# Mutating a nanobody against an Erythrobacteraceae peptidase-domain protein

A methionine beside a glycine-rich turn marked the binding site, a small hydrophobic patch with an acidic rim. The target was a peptidase S24/S26A/S26B/S26C domain-containing protein from Erythrobacteraceae.

Target sequence: MLELGYGMGGTFLDGVDPGEVIEHFPRAFVRMFTSAPEQLLCFSHGIGDSMYPTIGDRDVLLIDRSRDTISVNDQIWVLSVGGIGMVKRVRMGGGKVTLLSDNENVPDYDPGDDELQIIGRVVAVVRRI

Starting nanobody, the first baseline: QVQLVESGGGLVQAGGSLRLSCAVSGRTVSSLSMGWFRQAPGKEREFVAGILKRSKIIYVADSAKGRFTISRDNAKNSVYLQMDSLKPEDTALYYCAASSSNSGFNFADEDSYDYWGQGTQVTVSS

A model of the two together, with the target as the first chain:
Amino acid sequence: MLELGYGMGGTFLDGVDPGEVIEHFPRAFVRMFTSAPEQLLCFSHGIGDSMYPTIGDRDVLLIDRSRDTISVNDQIWVLSVGGIGMVKRVRMGGGKVTLLSDNENVPDYDPGDDELQIIGRVVAVVRRI
Amino acid sequence: QVQLVESGGGLVQAGGSLRLSCAVSGRTVSSLSMGWFRQAPGKEREFVAGILKRSKIIYVADSAKGRFTISRDNAKNSVYLQMDSLKPEDTALYYCAASSSNSGFNFADEDSYDYWGQGTQVTVSS
């Protein structure tokens, strides 16, 4: 069993207080998605609807914080932009960085001059159906 | 005044490796988006690789993908271009460039960059 904390401290999920929630995940399940050390893994729930239908409300996200470099298009990342946490698909098409919303009704985000921090990569989404 | 000084160029055999360095003065390197460009004789200057300010978002031109790696060293206030599996067509004058703003920024667009170095020559012999 692996012990995973909820969220990533204070800067992700701003305005939400997750407390110090620790949950136990089967090692075999987690290792299907990542080899990162347990201390660099966390879980969360979906935030808003910007990534719908890829990530829905109440979905459980497995987040790998050992991944701090974005060099491959179209992966899903947890970011802090100007101190505000978000989950986006990142694309560097043609040399322009765009924070994509999978929800067609939510505009893509241009980070501009705001401080952008990479918190971790979303490596799994687990949905109750 | 931001100044960029490239170093680490030279002559290398095909299949070899070089590491280029770009020393930044006047600003913290993390506050700048950094790019490497190159120009071979008789050709237009072309984008090679870049790293976005305050993050590790990296973009590499197709011709260099899988062979070249860009990195930032905040302690030495420098950016590096690690070039592996070098080919004769990599022969060029390599320039470091920097931008202080992300408004309209595009890694591959020379006009996005405000500051340029003098360049360092890389020659790959067959």

All structures and binding outcomes here were computed, not measured. In the starting model, the nanobody's CDR2 paired its backbone with target I70 and covered target M92 and V97. CDR3 lay against the target's G94–G95 turn and G112–D113 loop.

## S55→D + N106→I

Binder S55 grazed target L116, while binder N106 hydrogen-bonded to the target's G94 backbone and rested on G95. The variant was predicted to fall far short of the baseline. No reliable complex emerged, so neither mutation could be singled out.

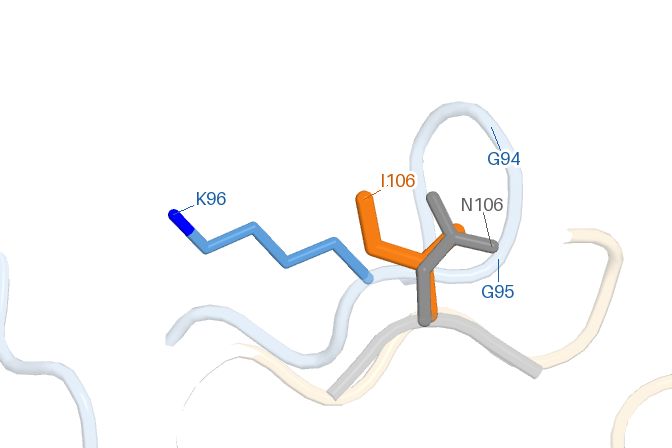
N106→I beside target G94, G95 and K96, with the old side chain gray, the new one orange and target residues blue. In every panel, a dashed line is a polar contact in that particular model; the discussion ignores those that don't recur across predictions.

## S101→H

Binder S101 made only glancing contact with target D113. The mutation brought a loss in predicted affinity. Histidine touched D113 just as lightly, so the contacts did not explain the drop.

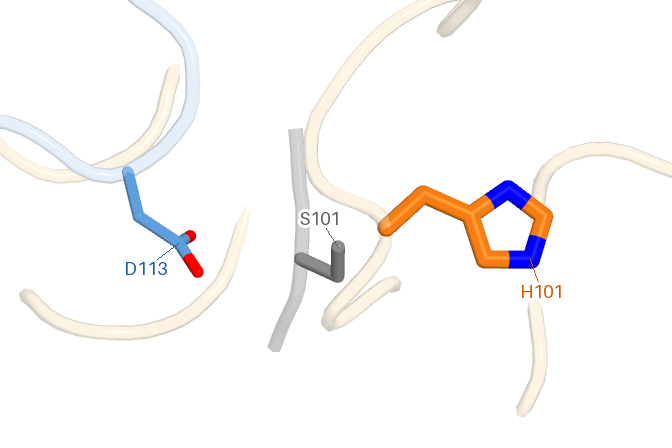
S101→H beside target D113.

## R54→S

Binder R54 lay against target E115. With serine in place, modelled binding was stronger, and this variant became the baseline. S54 only brushed target E115 and L116, but binder S55 now reached target I118, and the backbone of binder S103 hydrogen-bonded to target D113. Removing the long side chain may have let its neighbours settle closer.

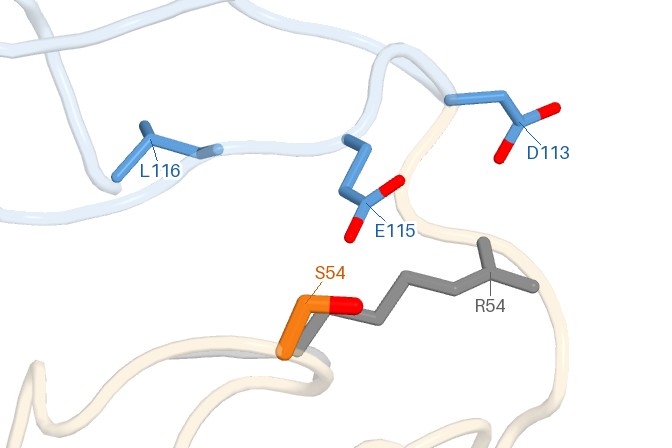
R54→S with target D113, E115 and L116.

## S101→G + N102→T

In the new baseline, binder S101 hydrogen-bonded to target D113. Binder N102 did so through its backbone and also contacted target G112. With both replaced, the modelled nanobody underperformed the baseline. T102 kept the backbone bond and binder F107 gained target V97, but the serine's bond and the G112 packing disappeared. Either loss could have mattered.

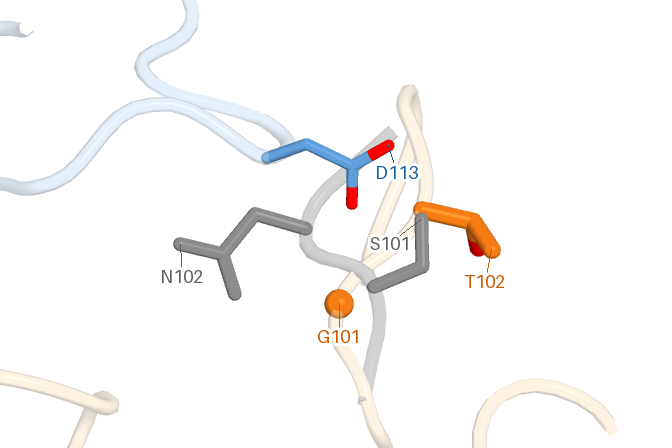
S101→G + N102→T near target D113, with the old binder superposed on the new pose.

## N102→T + F107→H

Binder N102 engaged target G112 and D113, while binder F107 lay on target G95 and shared a backbone hydrogen bond with it. In the prediction, this pair performed much worse than the baseline. It had no dependable pose. T102 had docked in the previous variant, which cast suspicion on the smaller, more polar ring at 107 without isolating it.

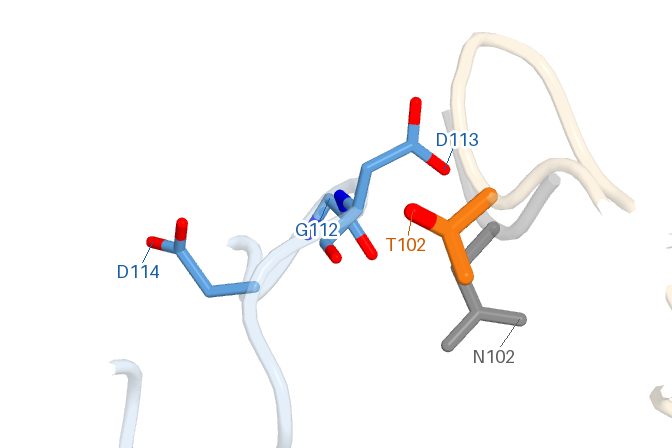
N102→T near target G112, D113 and D114, with the variant superposed on the baseline pose.

## F105→I + N106→G

Binder F105 skimmed target G95 and K96, and binder N106 held the target's G94–G95 turn. The result was a large loss of predicted affinity. The placement was uncertain, but glycine lacks asparagine's hydrogen-bonding amide, and either mutation might have loosened CDR3.

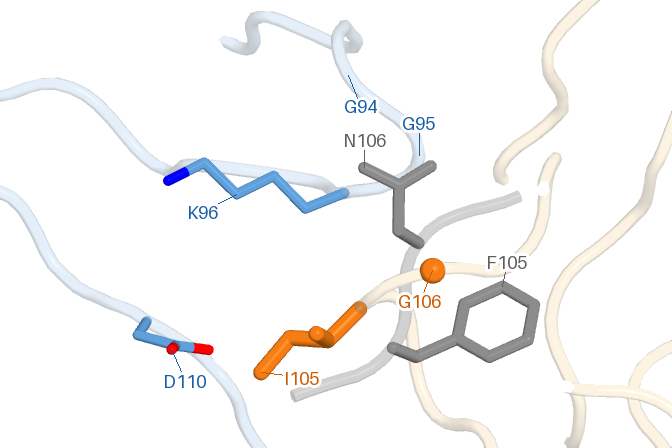
F105→I + N106→G with target G94, G95, K96 and D110.

## S55→D + G104→I

Binder S55 sat against target L116 and I118, while binder G104 scarcely met target K96. With these mutations, computed binding was far weaker than the baseline's. As with the earlier D55 variant, no convincing complex formed. A carboxylate is costly to bury against aliphatic side chains, although D55 was never tested alone.

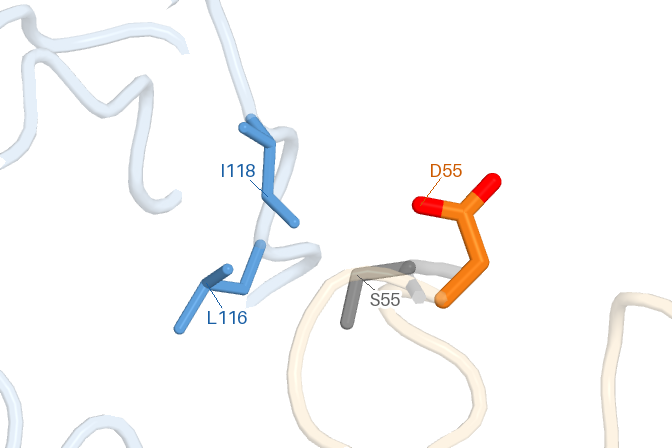
S55→D against target L116 and I118, with the variant overlaid on the baseline pose.

## S54→W + A108→R

Binder S54 lightly touched target E115 and L116, as binder A108 did target G94 and G95. The modelled variant trailed the baseline by a wide margin. W54 packed against target E115 and R108 against target G95. Binder K53 added packing on target D113, and binder Y59 traded packing on target G94 for a hydrogen bond to its backbone. However, both contacts gained with R54→S vanished, suggesting that bulk at 54 shifted the loops, though R108 may have contributed.

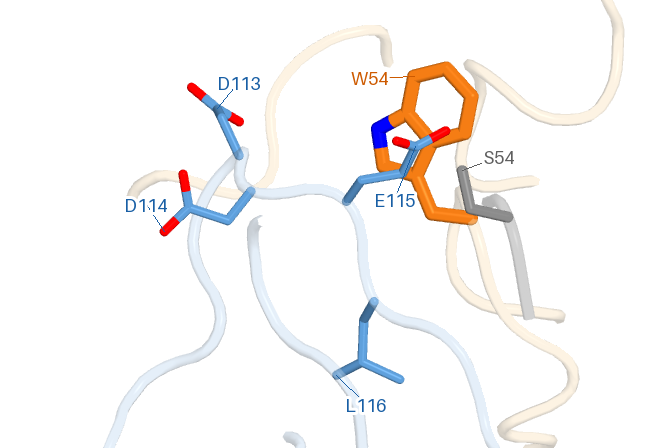
S54→W with target D113, D114, E115 and L116.

## Y59→S

Binder Y59 spanned target M92, G94 and G95. The serine variant was predicted to perform far below the baseline. It could not be placed with confidence. This single mutation suggested that the ring was an anchor, covering a surface too broad for serine.

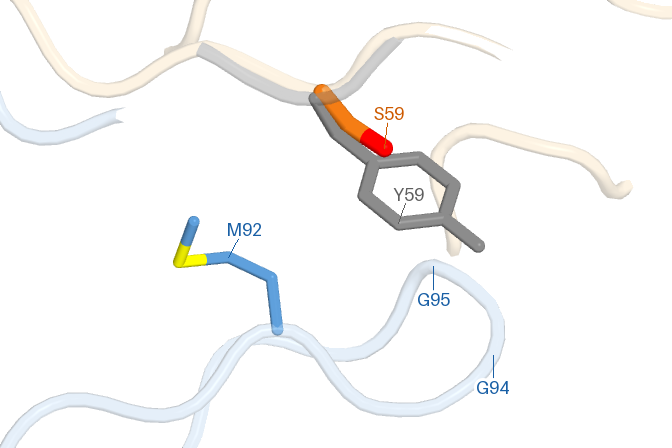
Y59→S near target M92, G94 and G95, with the variant superposed on the baseline pose.

## N106→P

Binder N106 bonded to the backbone of target G94 and leaned on target G95. Proline caused a steep fall in predicted affinity. No trustworthy pose remained. Proline cannot donate a hydrogen bond and restricts the backbone, and every variant lacking N106 fared badly, consistent with a need for its amide.

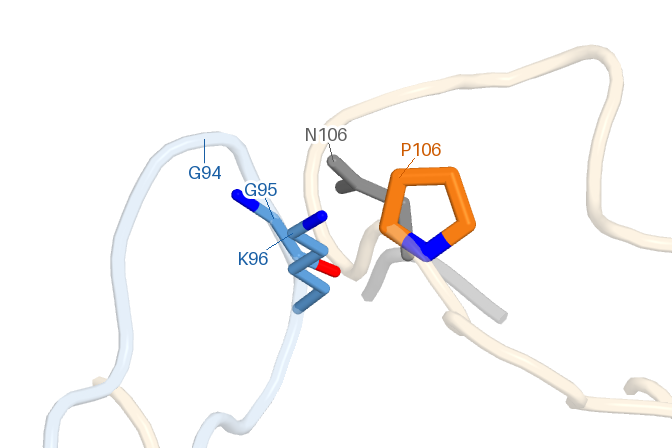
N106→P beside target G94, G95 and K96.

## N102→D + G104→R

Binder N102 contacted target G112 and D113, and binder G104 just reached target K96. With both charges introduced, expected binding was much weaker than the baseline's. The pose was unresolved, but repulsion was plausible: D102 would approach target D113, and R104 target K96.

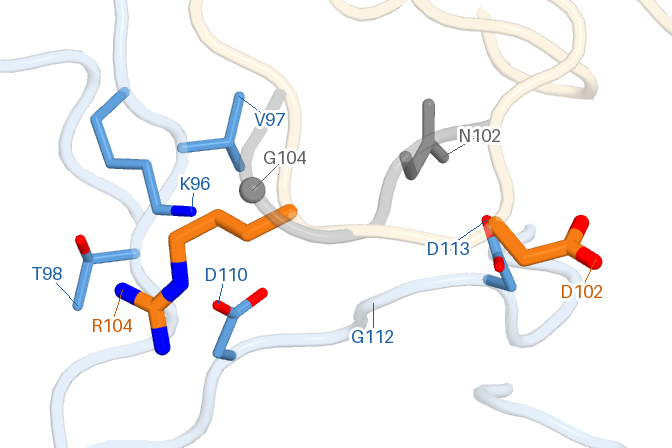
N102→D + G104→R near target K96, D110, G112 and D113, with the variant overlaid on the baseline pose.

## S54→V + I57→L

Binder S54 brushed target E115 and L116, while binder I57 nestled among target I70, M92, V97 and L116. In the model, the variant appeared to bind far less well than the baseline. It found no reliable orientation. Leucine's different branching may have fitted the patch poorly, or valine may have crowded the loop.

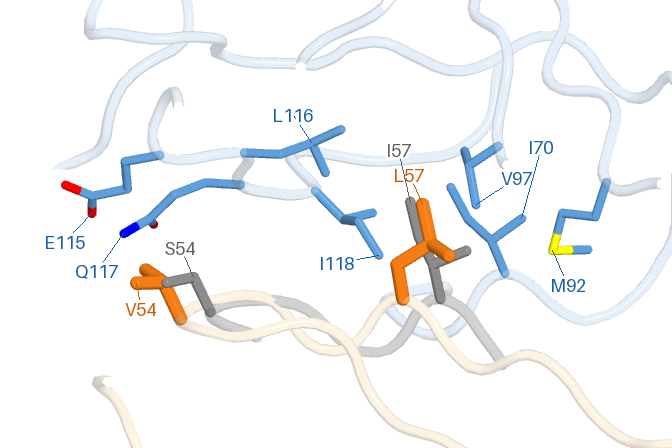
S54→V + I57→L with target I70, M92, V97, E115 and L116.

## I58→F + Y59→I

Binder I58 paired its backbone with target I70 and touched target S71, while binder Y59 covered target M92 and the glycine turn. This variant was predicted to underperform the baseline severely. Its docking was uncertain. Losing the tyrosine could have sufficed, as Y59→S suggested, leaving the effect of F58 unknown.

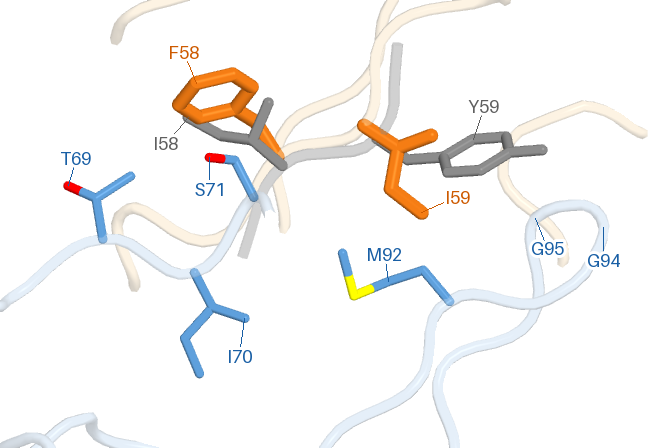
I58→F + Y59→I near target I70, S71, M92 and G95, with the variant superposed on the baseline pose.

## L52→P + S54→P

Binder L52 now only grazed target V97, and binder S54 skimmed target E115 and L116. The prolines produced a large predicted affinity loss. No credible pose resulted. With so little direct contact to lose, distortion of the CDR2 backbone seemed the likeliest cause.

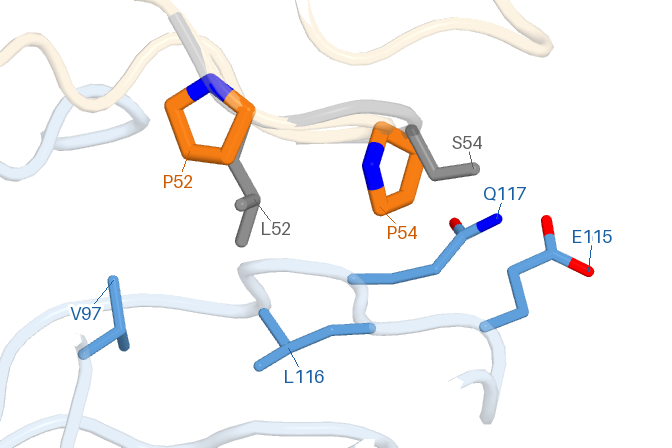
L52→P + S54→P near target V97, E115, L116 and Q117, with the variant overlaid on the baseline pose.

## L52→W + K56→R

Binder L52 hardly reached target V97. Binder K56 lay along the target's D68 and T69, forming a salt bridge to D68 and a backbone bond to I70. With these mutations, predicted binding was stronger, and both joined S54 in the baseline.

W52 packed against target V97 and P111, while R56 reproduced the lysine's contacts. Binder F107 gained target V97, and binder S103 lost its bond to target D113. The indole plausibly filled space that leucine had left open, though this variant did not separate the mutations.

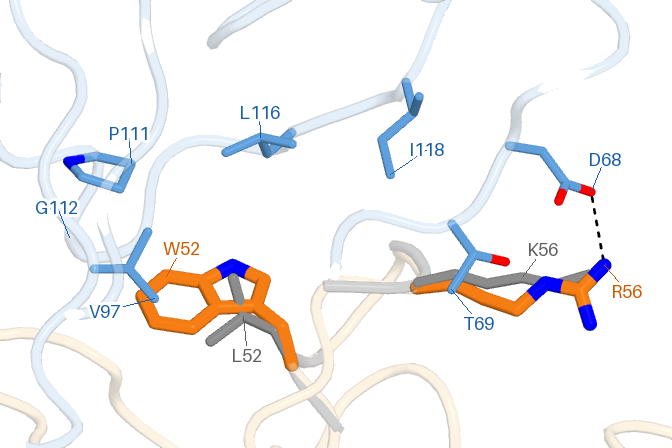
L52→W + K56→R with target D68, T69, V97 and P111.

## S55→V + A108→E

Binder S55 rested on target L116 and I118, and binder A108 lightly met target G94 and G95. The modelled variant appeared to outbind the baseline, and both mutations were carried forward.

V55 covered target L116, Q117 and I118, and E108 packed against the target's glycine turn. Binder R56 lost its salt bridge, binder I57 its packing on target L116, and binder Y59 its packing on target G94. Valine probably suited the largely nonpolar strand, but either mutation could have supplied the gain.

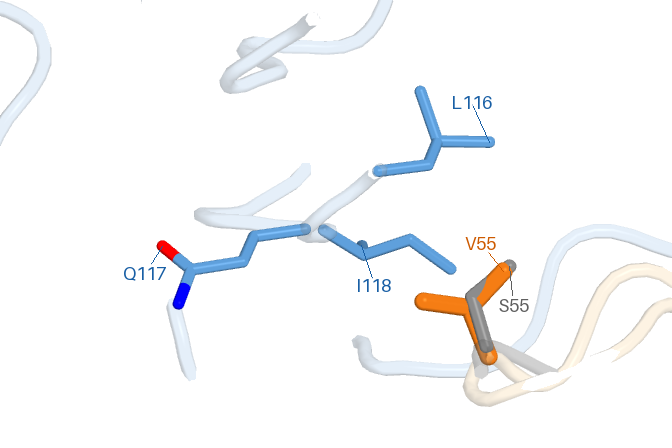
S55→V against target L116, Q117 and I118.

## R56→K

Binder R56 contacted the target's D68 and T69, with hydrogen bonds to T69 and the I70 backbone. The reversion was predicted to perform about like the baseline, so R56 stayed. Lysine kept the packing and backbone bond, exchanging the T69 bond for a salt bridge to target D68. The apparently even trade hinted that W52 had driven the earlier gain.

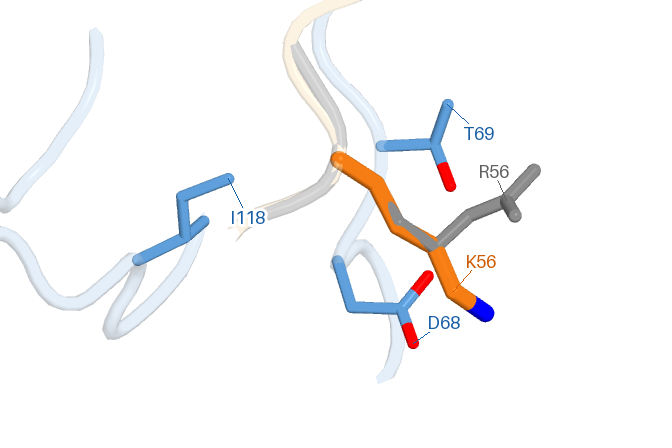
R56→K with target D68, T69 and I118.

## The resulting design: L52→W + R54→S + S55→V + K56→R + A108→E

The best design carried these five mutations. Its interface was modelled confidently, and its predicted binding was far better than the starting nanobody's.

Final sequence: QVQLVESGGGLVQAGGSLRLSCAVSGRTVSSLSMGWFRQAPGKEREFVAGIWKSVRIIYVADSAKGRFTISRDNAKNSVYLQMDSLKPEDTALYYCAASSSNSGFNFEDEDSYDYWGQGTQVTVSS

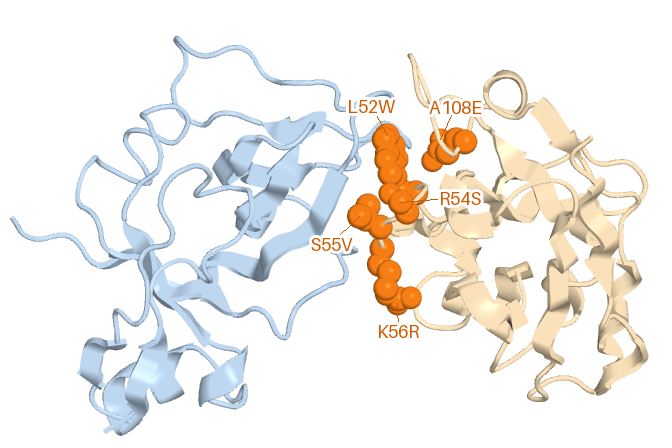
The final complex, with the target pale blue, the binder pale orange and the mutated side chains as orange spheres.

## What this target wanted from a binder

The predictions favored a CDR2 paired with target I70 through the backbones of binder residues 56 and 58, with hydrophobic side chains around that anchor. Binder W52 covered target V97 and P111, binder V55 lay on the target's L116–I118 strand, and binder I57 and the aromatic Y59 met target M92. A small serine suited position 54, and either lysine or arginine served at 56. Binder K53, never varied, formed a salt bridge with target D113.

In CDR3, the models favored keeping polar S101 and N102 at the target's G112–D113 loop, and N106, F107 and E108 along its glycine turn.

The clearest changes to avoid were Y59→S, N106→P and, less severely, S101→H, each tested alone. Paired mutations argued more tentatively against prolines in CDR2, bulk at 54, aspartate at 55, and like charges facing target D113 or K96.